# Minibinder designs against a ParB/Sulfiredoxin domain

A histidine on one of the target's helices stood out in the starting complex, where binder side chains both packed against it and hydrogen-bonded to it. The target was a ParB/Sulfiredoxin domain-containing protein from a viral metagenome, and the binder was a 64-residue minibinder built from strands.

Target sequence: MKKEQYKDLGTYYVDWLGEERPLIDLLIDDIYCKHESDYSKYHNNYRNQLIDLLYNTENKRFLIERERNNRLVEILKETGKLYPIAIFDYDKGFMCVDGHHRIMAHLTLKYDYIPAIIYNDCHEAGLAKANAINTDYYKDLMEIDKQIHKEN

Starting binder: EDEWHYYYFEVDGKEIDIEKSEDETLIIIIDRDGNAIVIVIDKNGKQIISIKDKNGTITTFERN

This is the structural model for those sequences.
Amino acid sequence: MKKEQYKDLGTYYVDWLGEERPLIDLLIDDIYCKHESDYSKYHNNYRNQLIDLLYNTENKRFLIERERNNRLVEILKETGKLYPIAIFDYDKGFMCVDGHHRIMAHLTLKYDYIPAIIYNDCHEAGLAKANAINTDYYKDLMEIDKQIHKEN
Amino acid sequence: EDEWHYYYFEVDGKEIDIEKSEDETLIIIIDRDGNAIVIVIDKNGKQIISIKDKNGTITTFERN
Repeated sequence: MKKEQYKDLGTYYVDWLGEERPLIDLLIDDIYCKHESDYSKYHNNYRNQLIDLLYNTENKRFLIERERNNRLVEILKETGKLYPIAIFDYDKGFMCVDGHHRIMAHLTLKYDYIPAIIYNDCHEAGLAKANAINTDYYKDLMEIDKQIHKEN
Repeated sequence: EDEWHYYYFEVDGKEIDIEKSEDETLIIIIDRDGNAIVIVIDKNGKQIISIKDKNGTITTFERN
């Protein structure tokens, strides 16, 4: 059975823009993370990245990312939501600029969809990431990283 | 290859995100005080540079 690509959730007022942007519940499998060329035999996707996040023991960076994912998963369990990811429409699909960790947390909990704000282009989505630093989500993430680095 | 590649690392308390495709490169540098630089470089080398200070003021300019 085919899943719907995305559901319209209305608009999100973006305070640093002073404007509204579309808000959607986006099928994670449709977020562009794939190589789409005639010379590649397979596509990278977030589900394959999750396998590395959960099970790769070769790179110590995955210890940090795994702990970060565990914490985001706990927040998502407790609240039912995380701050929407920042995407833009690229010729091959929607590209995520801010929210790669939130995608991993959703996939860990077996969610198919993630809330996303659609920005006009990669520059605007980049500004969205720059403005996210003051959110409680980002501050909590920074504290998690400090504790992990102290213990390692 | 015609895909976006994502790189993330931290240097001296700054977060650096690089997303690169064949057609453009997005660079985001964010410090802990809330200052940020967002750079988009197109395939011709033209740059759009936005500087956000800790008060949220954004200044944008172009460079060839």

All structures and mutation effects were computed by prediction, and none was measured. Each design was made from, and compared with, the best one so far, called the baseline.

## The strand edge and the helix face

Mutating binder Tyr6 to Glu was predicted to improve binding. The tyrosine had only leaned on target His100. The glutamate hydrogen-bonded to target His35 and His100, while its backbone paired with target Lys34 and Glu36. A carboxylate can accept hydrogen bonds from histidines, which may have helped align the binder's first strand with the target's. This design became the baseline.

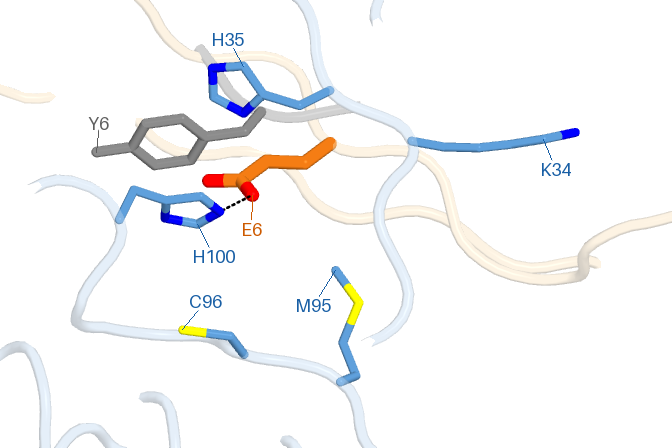
Tyr6 to Glu near target Lys34, His35 and His100, with the old side chain gray, the new one orange and target residues blue. Throughout, dashed lines are the polar contacts of just the one model drawn; the text goes by what most predictions agree on, which may be fewer bonds.

The design combining Glu6 to Trp with Leu26 to Ala was a far weaker predicted binder than the baseline. The tryptophan rested against target His35 and His100 but lost the glutamate's hydrogen bonds, including the backbone pairing. The alanine only grazed target Cys122, where leucine had covered Val97, Cys122 and Gly126. Either loss could have been responsible.

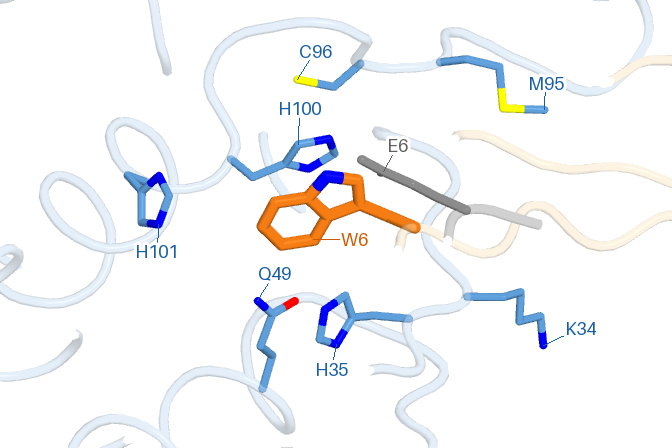
Glu6 to Trp, with target Lys34, His35 and His100.

With Glu15 to Asp and Ile58 to Asn, affinity was estimated to be lower than the baseline's. The shorter aspartate lost the salt bridge to target Lys129, and the polar asparagine hardly reached target Leu127, against which isoleucine had packed. Their separate costs remained unknown.

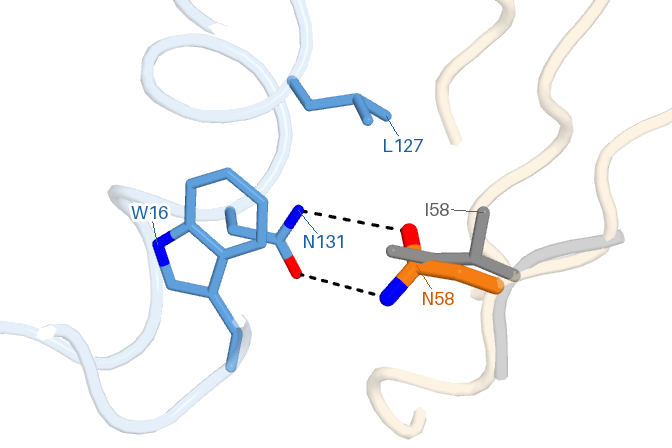
Ile58 to Asn, with target Trp16, Leu127 and Asn131.

In the prediction, Val38 to Phe appeared to compromise binding severely. The valine had sat against target Gly126 and Leu127, and with phenylalanine the binder could not be placed reliably. A glycine lets a partner approach a helix closely, probably leaving too little room here for a ring.

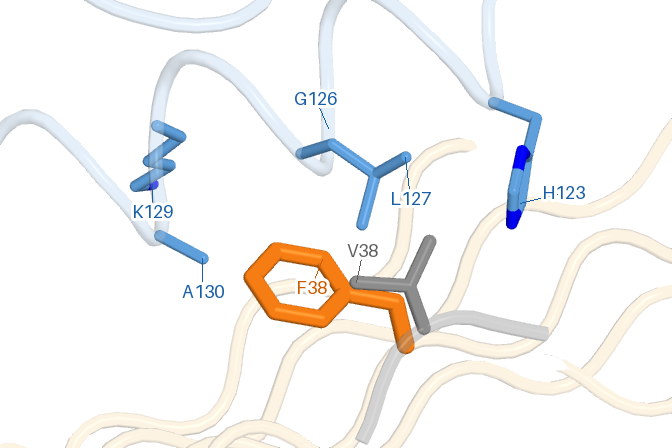
Val38 to Phe, with target Gly126, Leu127 and Ala130.

## The patch around target Tyr90

After Trp4 to Phe, the modeled interface was plausibly far less stable. The tryptophan had nestled among target Tyr32, Phe88, Tyr90, Met95 and Cys122, with a backbone hydrogen bond to Tyr32. The phenylalanine found no lasting contact, the binder shifted, and its Glu6 lost the backbone pairing with target Lys34. The larger ring seemed to help hold this baseline in position.

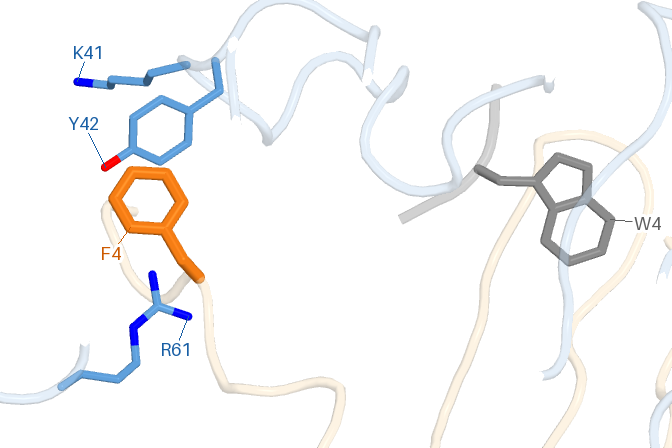
Trp4 to Phe, with the old binder laid onto the new pose, near target Lys41, Tyr42 and Arg61.

The modeled complex suggested that Glu24 to Leu greatly loosened binding. The glutamate had only brushed target Cys122, whereas leucine packed against both Tyr90 and Cys122. However, binder Trp4 lost its contact with that cysteine, and binder His5 came away from target Lys34 and Tyr42. The leucine may have gained its place by disturbing more useful packing.

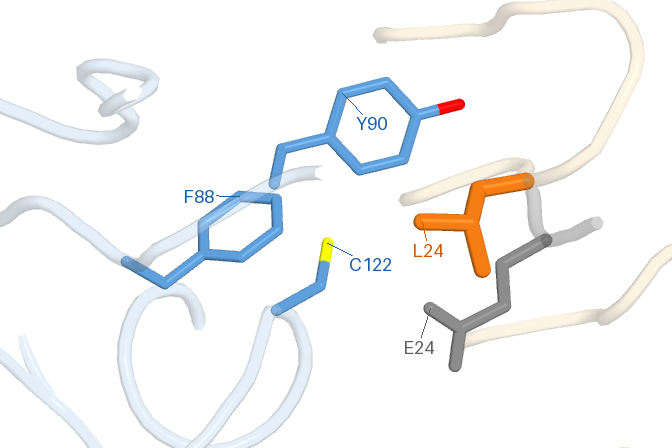
Glu24 to Leu, with target Phe88, Tyr90 and Cys122.

Introduced together, Ser21 to Arg and Ile48 to Leu improved predicted binding. The serine had made no consistent contact, but arginine lay against target Tyr90 and formed a salt bridge with Asp91, a good use of its long chain and charged tip. Leu48 packed on target His123 as isoleucine had. The contacts pointed toward the arginine, although neither mutation was tested alone. Both entered the baseline.

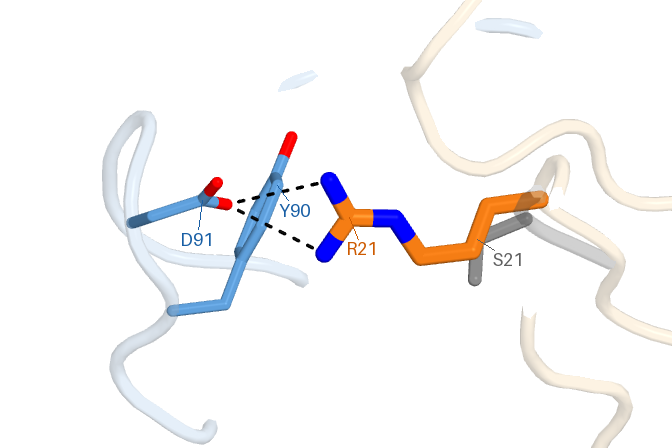
Ser21 to Arg, with target Tyr90 and Asp91.

The Glu19 to Phe design was a stronger predicted binder than the baseline. The glutamate had made only glancing contact with target Met95, Cys96 and Val97, while phenylalanine packed against Met95 and Val97. A nonpolar ring presumably suited this greasy stretch better than a charge. Binder Asp17 also gained a salt bridge to target Lys129, and the mutation was carried forward.

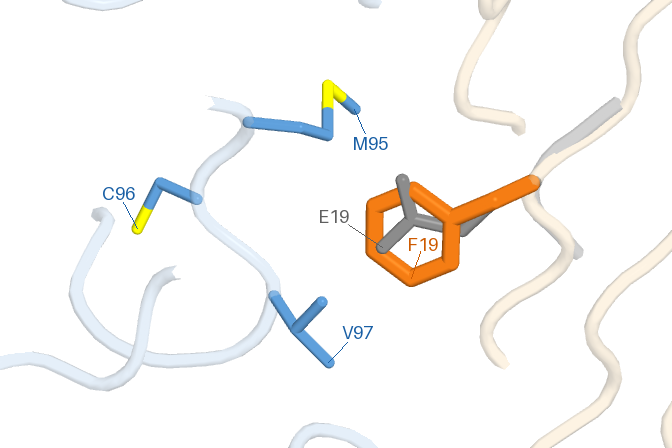
Glu19 to Phe, with target Met95, Cys96 and Val97.

## The binder's third and fifth strands

For Leu26 to Ala with Leu48 to Lys, estimated affinity fell below the baseline's. Alanine again gave up the packing on target Val97 and Cys122, and binder Val40 lost its contact with Cys122 too. Lysine still lay against target His123, as leucine had. The lost packing was a plausible cause, but a cost from the new charge could not be excluded.

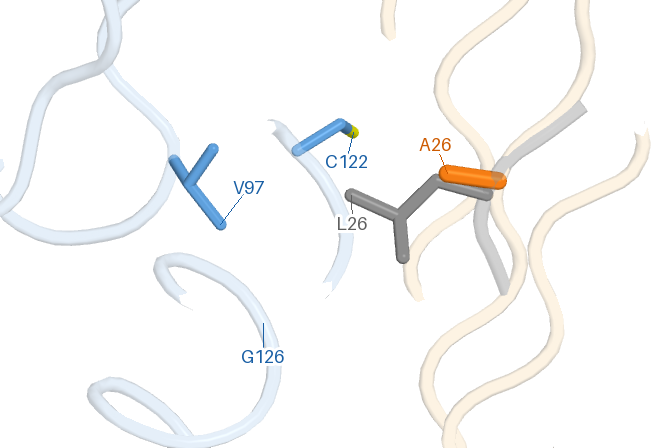
Leu26 to Ala, with target Val97, Cys122 and Gly126.

Ile51 to Leu appeared neutral in the prediction. Neither side chain kept any contact with the target, so this conservative swap had little to change at the interface. The baseline stayed as it was.

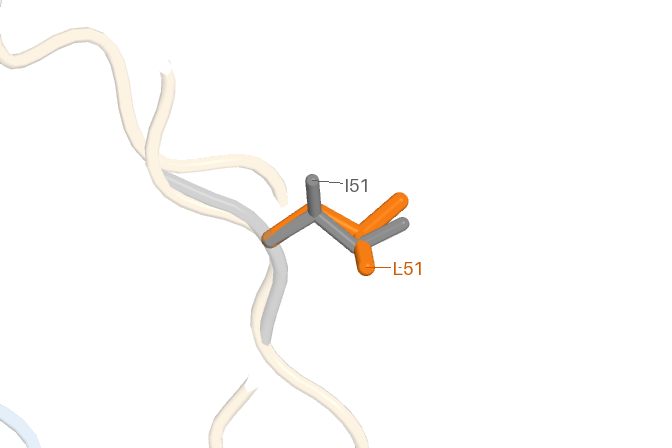
Ile51 to Leu, with no target residue near enough to be drawn.

## The binder's first loop and hairpin

With Trp4 to Phe and Tyr8 to Phe, the modeled interface was plausibly as stable as before. Phe4 retained target Phe88, Tyr90 and Met95, though it lost Tyr32 and Cys122. Phe8 kept the tyrosine's backbone pairing with target Glu36 and Asp38 and its packing on Ser37. Tryptophan was therefore not essential in every setting. Binder Phe19 and Arg21, acquired since the earlier test, may have steadied the patch, although Phe8 could also have contributed. Neither mutation was kept.

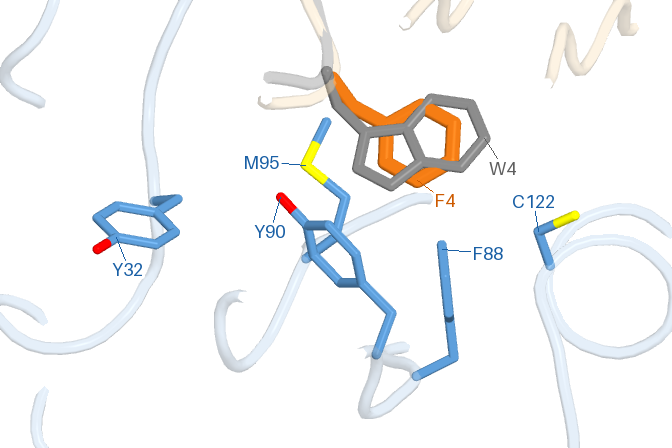
Trp4 to Phe, with target Tyr32, Phe88, Tyr90, Met95 and Cys122.

Modeling suggested that Glu10 to Asp with Arg21 to Lys loosened binding sharply. The aspartate lost both the salt bridge to target Arg61 and the backbone hydrogen bond to target Asp38. The lysine gave up the bridge to target Asp91 and lay across Phe88, Tyr90 and Met95, while binder Trp4 lost contact with Phe88. Both mutations preserved charge, so reach and shape probably mattered at one or both positions.

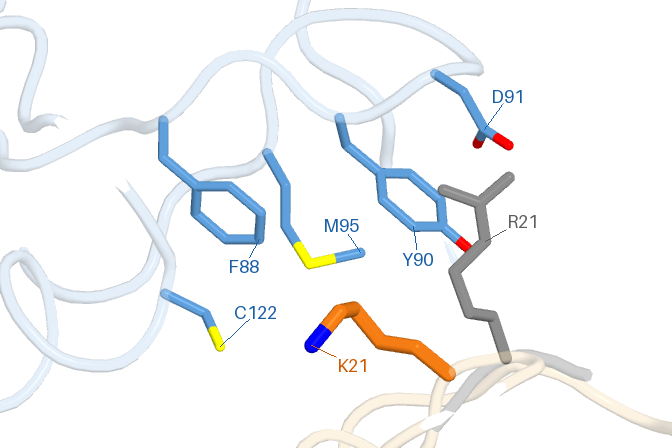
Arg21 to Lys, with target Phe88, Tyr90, Asp91 and Met95.

## The helix face and the histidines

Gly34 to Pro and Leu48 to Asp, introduced together, badly impaired predicted binding. Proline packed on target Ile133, which glycine had scarcely reached, but the short, charged aspartate largely lost leucine's contact with target His123. Proline also restricts the backbone far more than glycine, so strain and lost packing were both possible explanations.

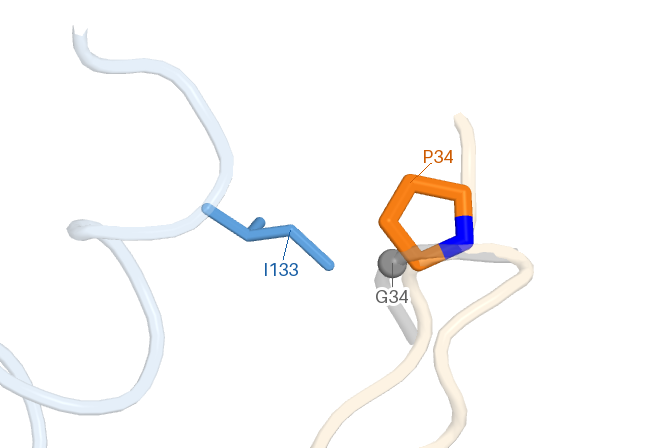
Gly34 to Pro, with target Ile133.

The Val38 to Ser design was a much weaker predicted binder than the baseline. Serine barely reached target Gly126 and Leu127, which valine had covered. A small polar group probably left this nonpolar spot underfilled.

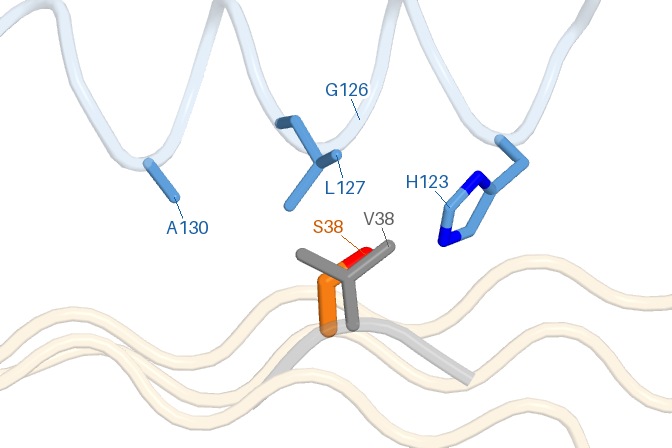
Val38 to Ser, with target Gly126 and Leu127.

With Val38 to Ile, estimated affinity stayed close to the baseline's. Isoleucine preserved the packing on target Gly126 and Leu127. Alongside the phenylalanine and serine results, this suggested a site sized for a modest, branched, nonpolar side chain. The baseline retained valine.

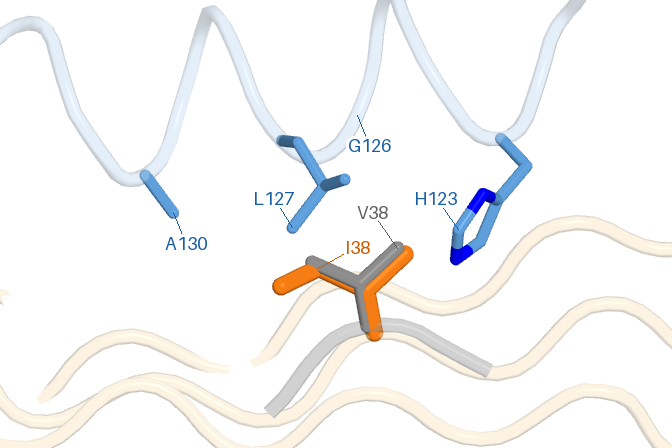
Val38 to Ile, with target His123, Gly126 and Leu127.

Glu6 to Arg with Ser50 to Asn appeared to compromise predicted binding. Arginine kept the backbone pairing but lost the hydrogen bonds to target His35 and His100, and it brought a positive charge near target Lys129. Asparagine kept serine's hydrogen bond to target His123 and packed on Leu127, which binder Ile58 no longer contacted. The charge reversal was a likely culprit, though it was not isolated.

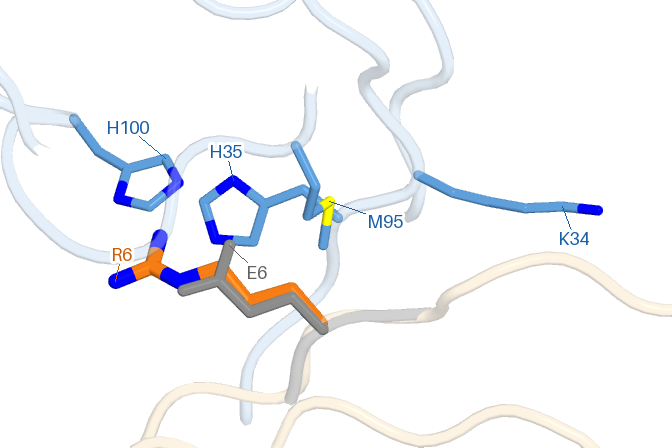
Glu6 to Arg, with target Lys34, His35 and His100.

## What the target wants

The best design carried Tyr6 to Glu, Glu19 to Phe, Ser21 to Arg and Ile48 to Leu. Its predicted binding was far better than the starting design's, with a confidently modeled interface.

Final binder: EDEWHEYYFEVDGKEIDIFKREDETLIIIIDRDGNAIVIVIDKNGKQLISIKDKNGTITTFERN

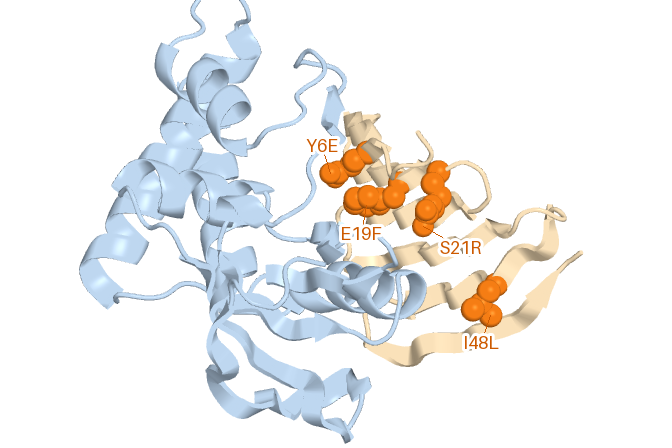
The whole final complex, with the target pale blue, the binder pale orange and side chains that differ from the start as orange spheres.

Along the target's strand edge, from Lys34 to Asp38, the predictions favored backbone pairing through binder positions 6, 8 and 10. Glutamate suited position 6, where it hydrogen-bonded to target His35 and His100. Tyrosine fared worse there, as did the designs containing tryptophan or arginine.

On the patch around target Tyr90, they favored aromatic rings at binder positions 4 and 19, with tryptophan the safer choice at 4. On the helix face, they favored valine or isoleucine at binder position 38, the most clearly demonstrated side-chain requirement. Evidence from paired mutations also supported keeping binder Leu26, Leu48 and Ile58.

Around the rim, the favored designs used long charged side chains: binder Glu10 to target Arg61, binder Glu15 to target Lys129, and binder Arg21 to target Asp91. The predictions argued against an aromatic ring or a small polar group at position 38, against leucine at 24 and, less directly, against shortening the side chains that formed these salt bridges.